User: The target is an anti-sigma factor antagonist.

Target sequence: MSFRVQREGPRVQLSGTVEHASAVAAREALVRALDGLSGEVVLELSGLESASSVSISVLLRVMAEADRRKLELRLESMPRRLFEMARVSGLDSILPIESLSG

Starting binder: SKEEAIEAIIKVLEAQGMPVNSPSLKEFLEKQLSSPKMYKAAEKAAGNPESAKAFGKILYDEYEIEEEEESN

The two are predicted to dock like this:
Amino acid sequence: MSFRVQREGPRVQLSGTVEHASAVAAREALVRALDGLSGEVVLELSGLESASSVSISVLLRVMAEADRRKLELRLESMPRRLFEMARVSGLDSILPIESLSG
Amino acid sequence: SKEEAIEAIIKVLEAQGMPVNSPSLKEFLEKQLSSPKMYKAAEKAAGNPESAKAFGKILYDEYEIEEEEESN
């Protein structure tokens, strides 16, 4: 296990590394962190060390679940390398990116 | 069209060496491209080979996540 999910109120932090082997577990942990929340939810990404397609795929899956629950998801402090992956693919227009780190 | 977009994505995935012979992959792509936002993203990515490659890989990784979740 090389990722960690922590929640404080409507703020959820994803940190560490998400790989293919841990992608399902990461998505499940993030979705579980949405339990009981309403309105705006912030997913804080400054500690996310992975910049891979699967990391973006996990974020898209979490965004879909937040939309299903009628939550307003925002992505804060996205690492620049991860943002570059999203931009190359054109998915930066779909992801609710509020800010970048570093 | 959606069918043309799906075939283009499959070609891009095959060129990257991914296994594309699964009917479930085609079903997944049909479901994804039924979203207007996702369809627009696919059209945008198709304008550039590097973008198409990255877009396809991200969708394939989503497909694998869905497949693993369904087998659990």

Reply: All structures and binding effects here are predicted by computer, not measured in a lab.

User: What do the binder mutations alanine 41 to glycine and glutamate 68 to lysine do to affinity?

Reply: They sharply reduce predicted affinity. In helix 3, Ala41 rests on target Ile94, which glycine only grazes, and glycine may also loosen the helix. In helix 4, Lys68 keeps glutamate's contact with target Val24. The start remains the working design.

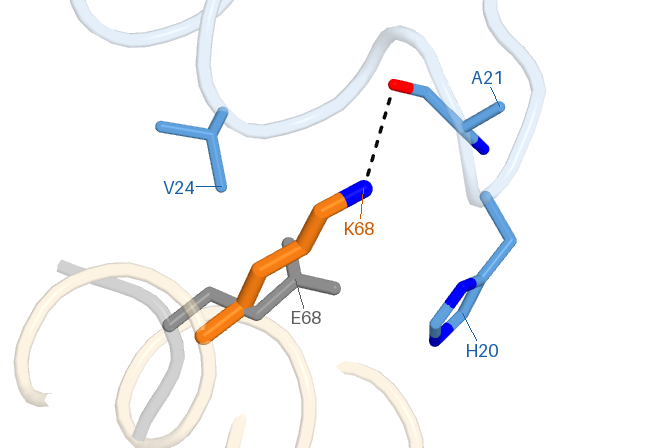
Glutamate 68 to lysine near target His20, Ala21 and Val24, with the old side chain gray, the new orange and the target blue. Throughout, dashed lines are the polar contacts of just the one model drawn; the discussion ignores those that don't recur across predictions.

User: Do phenylalanine 55 to tryptophan, glutamate 68 to valine and asparagine 72 to aspartate improve binding?

Reply: No, predicted binding is far worse, and no reliable complex emerges. Phe55, in helix 4, lies against target Leu91, where tryptophan may be too bulky, but this round cannot separate the three mutations.

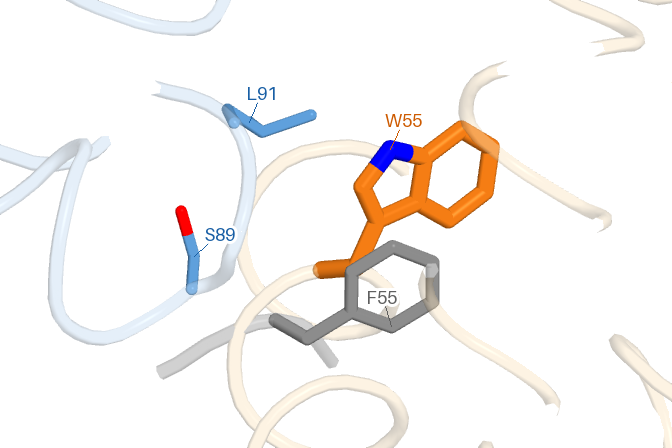
Phenylalanine 55 to tryptophan beside target Ser89 and Leu91.

User: True or false: alanine 15 to glutamate with glutamate 62 to methionine would boost affinity.

Reply: False; predicted affinity stays level, so neither is kept. Position 15 is off the interface. Met62, in helix 4, covers target Ser57, Leu60 and Arg61 as glutamate does, adding a backbone hydrogen bond to that arginine.

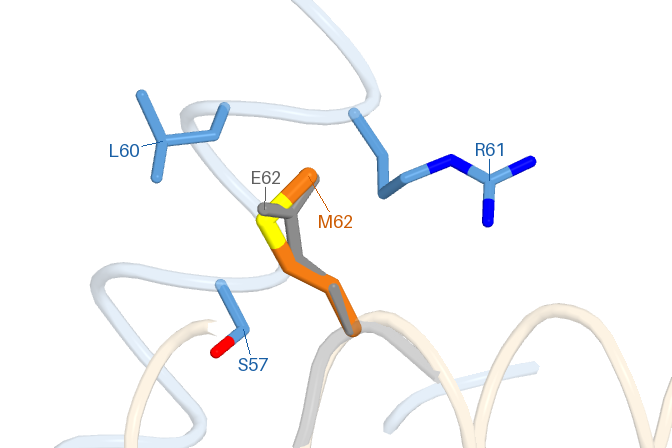
Glutamate 62 to methionine with target Ser57, Leu60 and Arg61.

User: Are lysine 31 to arginine and aspartate 61 to tyrosine harmful or helpful?

Reply: Helpful, by prediction, and both enter the working design. Position 31 makes no lasting target contact. In helix 4, Asp61 hydrogen-bonds to target His20, Ser53 and the Val54 backbone; tyrosine instead lies against all three. Binder Glu62 also gains a salt bridge to target Arg61. Added packing may offset the lost hydrogen bonds.

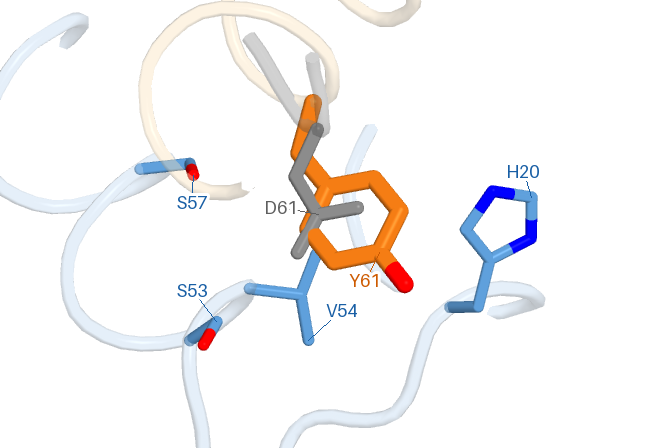
Aspartate 61 to tyrosine among target His20, Ser53, Val54 and Ser57.

User: What happens if we go with glutamate 50 to aspartate and tyrosine 61 to phenylalanine?

Reply: Predicted binding gets much weaker. Either acid at 50 only brushes target Val88. The ring at 61, now without its hydroxyl, moves from target Ser53 toward Ala23 and Ser57, and binder Glu62 loses its packing against target Leu60 and Arg61.

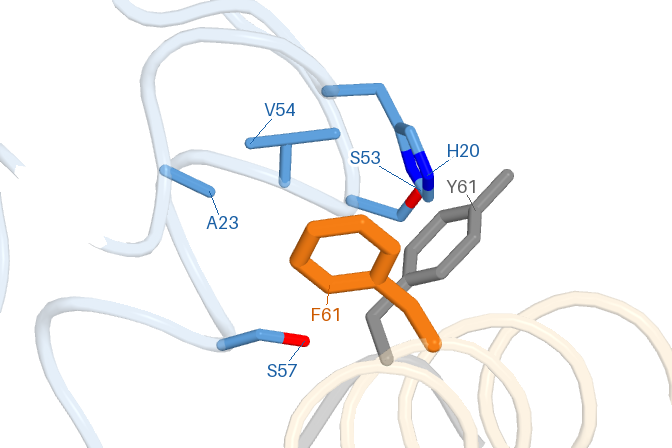
Tyrosine 61 to phenylalanine with target His20, Ala23, Ser53, Val54 and Ser57.

User: What does tyrosine 61 to phenylalanine do alongside glutamate 68 to alanine?

Reply: The pair greatly lowers predicted affinity. The ring shifts the same way, and Ala68 no longer reaches target Val24. Two losses sharing Phe61 suggest that this partly polar site dislikes a purely hydrophobic ring, though that mutation never appears alone.

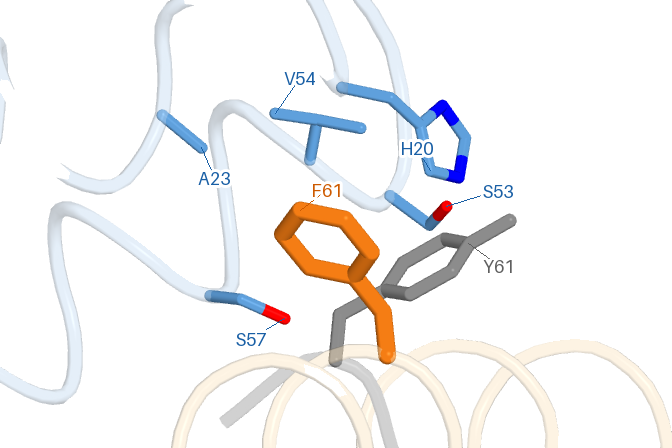
Tyrosine 61 to phenylalanine near target His20, Ala23, Ser53, Val54 and Ser57.

User: Do phenylalanine 28 to proline and methionine 38 to tryptophan improve binding?

Reply: No, the prediction is far worse, with no dependable binding arrangement. Proline could disrupt helix 2, where Phe28 just skims target Arg61. Tryptophan could crowd target Leu91, which Met38 touches from helix 3.

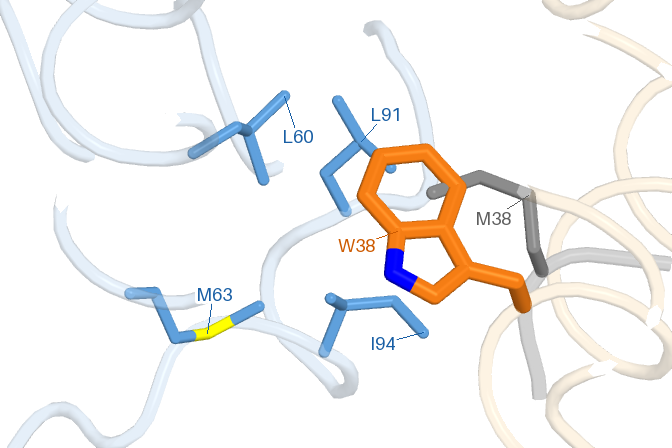
Methionine 38 to tryptophan near target Leu60, Met63, Leu91 and Ile94.

User: True or false: alanine 41 to histidine, tyrosine 61 to glutamine and isoleucine 65 to phenylalanine would boost affinity.

Reply: False; predicted affinity plunges and the binder's placement is uncertain. In helix 4, Ile65 fits among target Ala23, Arg27, Ser57, Val58 and Arg61, possibly too tight a space for a ring. Enlarging Ala41 beside the target's loop or losing Tyr61's packing could also matter.

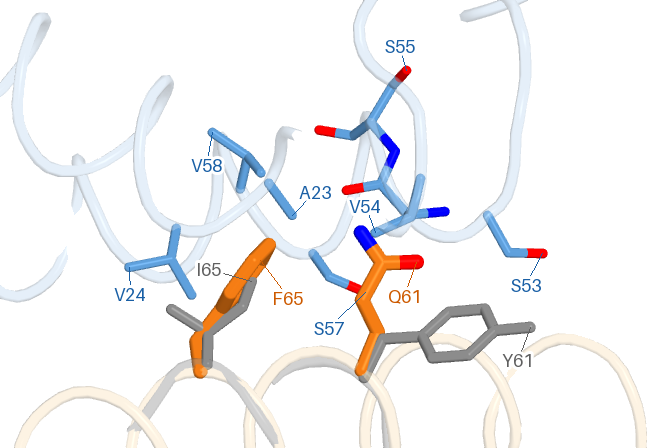
Isoleucine 65 to phenylalanine and tyrosine 61 to glutamine, overlaid on the earlier design's pose, with target Ala23, Val24, Ser53, Val54, Ser55, Ser57 and Val58.

User: Are alanine 54 to leucine, tyrosine 61 to aspartate and isoleucine 65 to methionine harmful or helpful?

Reply: Helpful in the prediction, giving a new working design. In helix 4, Ala54 touches only target Ser89, while leucine also reaches hydrophobic Met85 and Val88. Flexible Met65 adds target Val24 to isoleucine's contacts, and Asp61 restores hydrogen bonds to target Ser53 and the Val54 backbone. Any of these could contribute.

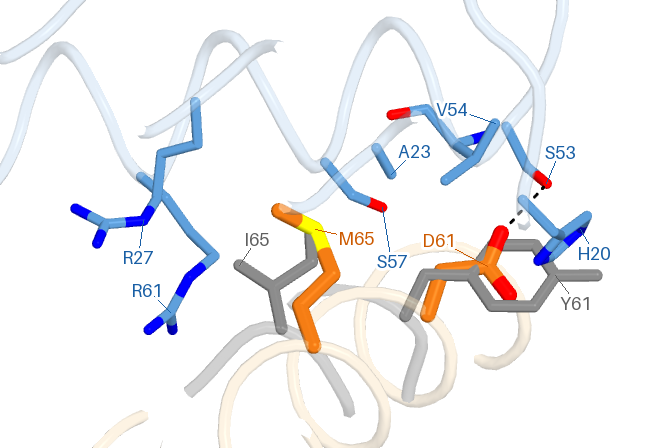
Isoleucine 65 to methionine and tyrosine 61 to aspartate with target His20, Ala23, Arg27, Ser53, Val54, Ser57 and Arg61.

User: What happens with glutamate 4 to glycine, glutamate 14 to serine and alanine 46 to lysine?

Reply: Nothing much; predicted binding is roughly unchanged. These positions in helices 1 and 3 do not engage the target before or after, and the working design stands.

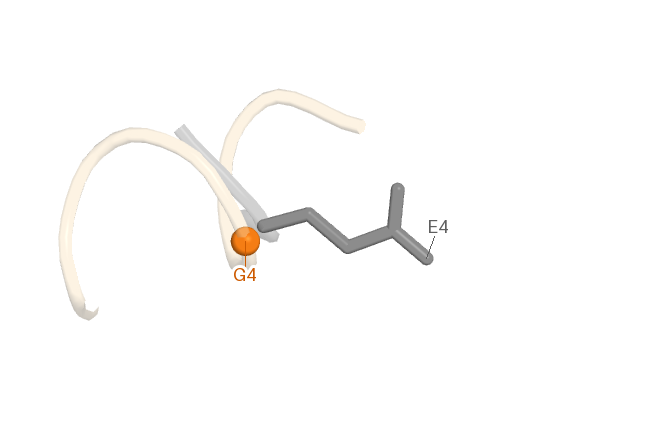
Glutamate 4 to glycine, with no target residue nearby.

User: What do isoleucine 10 to leucine and serine 71 to alanine do to affinity?

Reply: They leave predicted affinity about the same and are not kept. Neither position, in helix 1 or at the end of helix 4, holds a target contact.

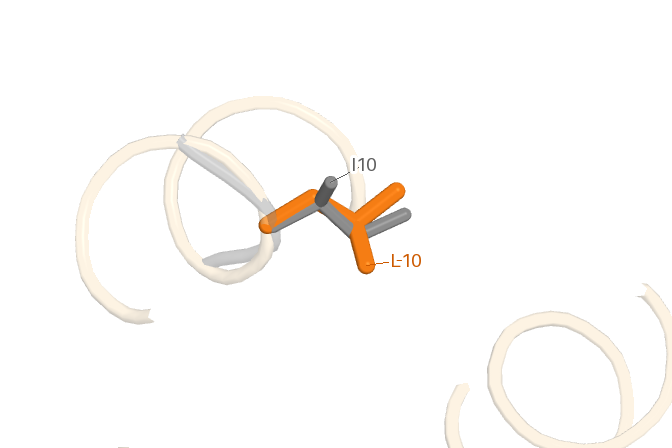
Isoleucine 10 to leucine, away from the target.

User: Do alanine 41 to glycine and glutamate 69 to glutamine improve binding?

Reply: No, they make predicted binding far worse. Glu69, late in helix 4, forms salt bridges with target Arg27 and Arg61; neutral glutamine manages only a hydrogen bond to Arg27. Binder Met65 slips off both arginines too. Lost charge is a plausible cause, but Gly41 also features in an earlier large loss.

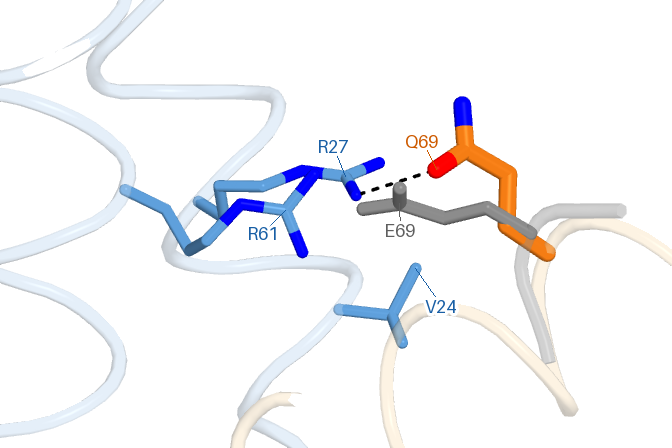
Glutamate 69 to glutamine facing target Val24, Arg27 and Arg61.

User: True or false: glutamate 50 to tyrosine with glutamate 69 to aspartate would boost affinity.

Reply: False; predicted affinity falls steeply. Tyr50 gives up a faint contact with target Val88. Asp69 keeps the charge but is shorter, bridging only to target Arg27 and sitting near the like-charged target Glu28. Reach therefore seems to matter as well as charge.

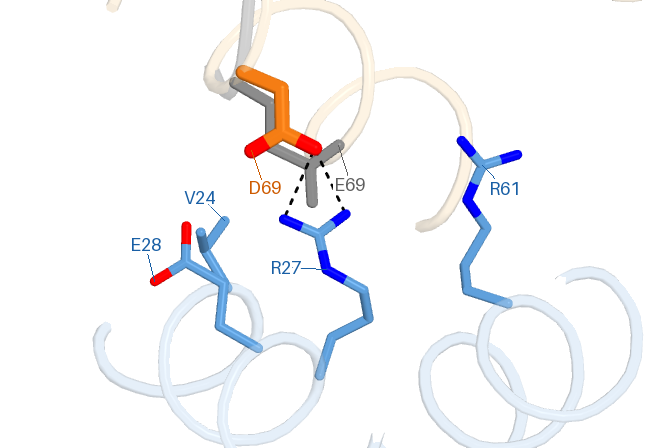
Glutamate 69 to aspartate with target Val24, Arg27, Glu28 and Arg61.

User: Are methionine 65 to tryptophan and glutamate 68 to leucine harmful or helpful?

Reply: Very harmful, as modelled. Trp65 touches only target His20 and Ala23, abandoning most of methionine's site, and Leu68 loses target Val24. The large ring probably cannot fit where the slender chain does.

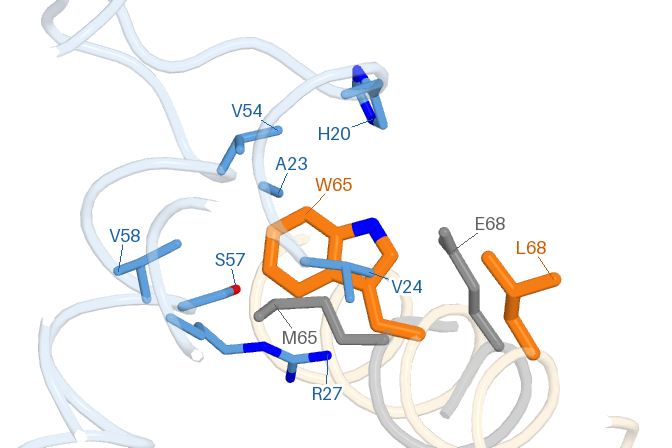
Methionine 65 to tryptophan and glutamate 68 to leucine near target His20, Ala23, Val24, Arg27, Val54, Ser57 and Val58.

User: What happens if we go with serine 1 to glycine and glutamate 62 to methionine?

Reply: Predicted binding improves, and both join the working design. Position 1 is off the interface. Met62 keeps glutamate's contacts with target Ser57, Leu60 and Arg61, though binder Glu66 loses its salt bridge to that arginine. Methionine may suit the leucine better, but its earlier round was neutral, so any benefit seems to depend on the accompanying residues.

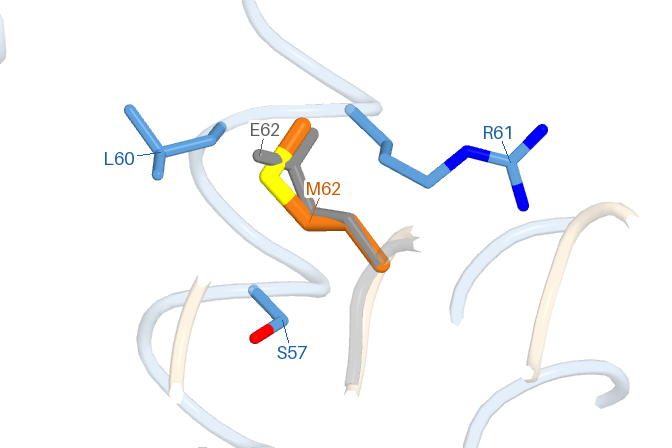
Glutamate 62 to methionine beside target Ser57, Leu60 and Arg61.

User: What do isoleucine 10 to leucine, proline 19 to lysine and glycine 47 to lysine do to affinity?

Reply: They make little predicted difference and are left out. None of these positions, in helix 1, a loop and helix 3, makes a stable target contact.

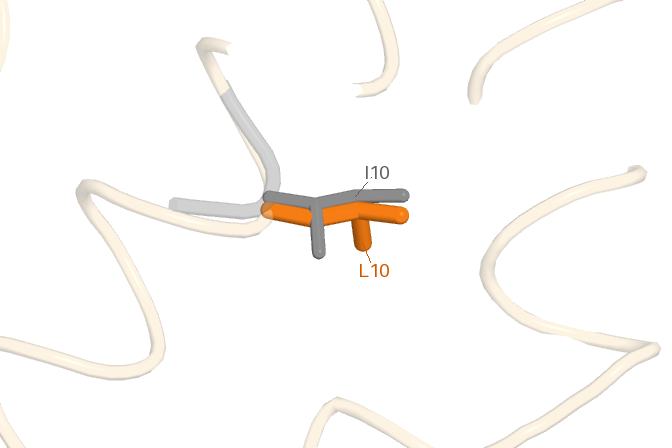
Isoleucine 10 to leucine, with no target residue in range.

User: Do methionine 38 to valine and methionine 65 to isoleucine improve binding?

Reply: No, predicted binding is worse. Val38 keeps target Ile94 but loses Leu91, while Ile65 gains target Ser57 but loses Val24 and Arg27. Both branched replacements seem to lack methionine's reach.

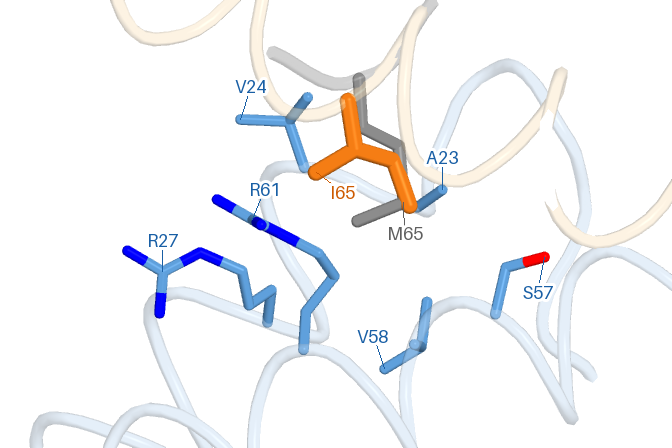
Methionine 65 to isoleucine among target Ala23, Val24, Arg27, Ser57, Val58 and Arg61.

User: True or false: aspartate 61 to asparagine, glutamate 64 to aspartate and glutamate 68 to isoleucine would boost affinity.

Reply: False; predicted affinity stays about level, so the working design holds. Asn61 still hydrogen-bonds to target His20 and Ser53 and adds Ser57, suggesting that charge is dispensable here. Asp64 drops a marginal contact with target His20, and Ile68 still covers target Val24.

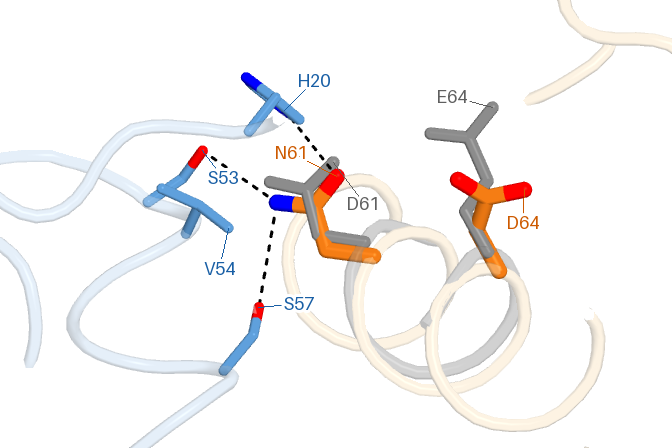
Aspartate 61 to asparagine and glutamate 64 to aspartate with target His20, Ser53, Val54 and Ser57.

User: Which design is best overall?

Reply: The working design from round 15, which carries Gly1, Arg31, Leu54, Met62 and Met65. It is predicted to bind far better than the start, with a confidently modelled interface.

Final binder: GKEEAIEAIIKVLEAQGMPVNSPSLKEFLERQLSSPKMYKAAEKAAGNPESAKLFGKILYDMYEMEEEEESN

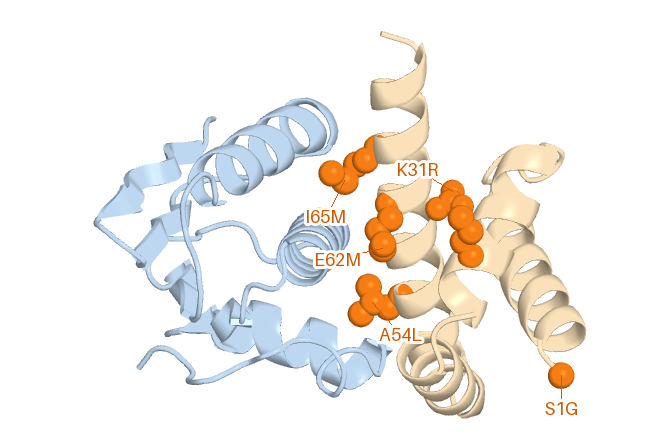
The final complex, with the target pale blue, the binder pale orange and side chains that differ from the start as orange spheres.

User: What does this target want from a binder?

Reply: The predictions favor a helix 4 lined with hydrophobic side chains: Leu54 against target Met85 and Val88, Phe55 and Ile58 against target Leu91, Met62 over target Leu60, and flexible Met65 between target Ala23, Val24 and Val58. From helix 3, Met38 reaches target Leu91 and Ile94.

They also favor well-placed polar groups. Binder position 61 suits aspartate or asparagine hydrogen-bonding to target His20 and Ser53, with tyrosine a workable alternative. Position 69 seems to need glutamate's length and charge to bridge target Arg27 and Arg61.

Binder changes to avoid appear to be tryptophan at 38, 55 or 65, phenylalanine at 61 or 65, glycine at 41, proline in helix 2, and a shorter or neutral residue at 69. Since every round combines mutations, these preferences remain inferences.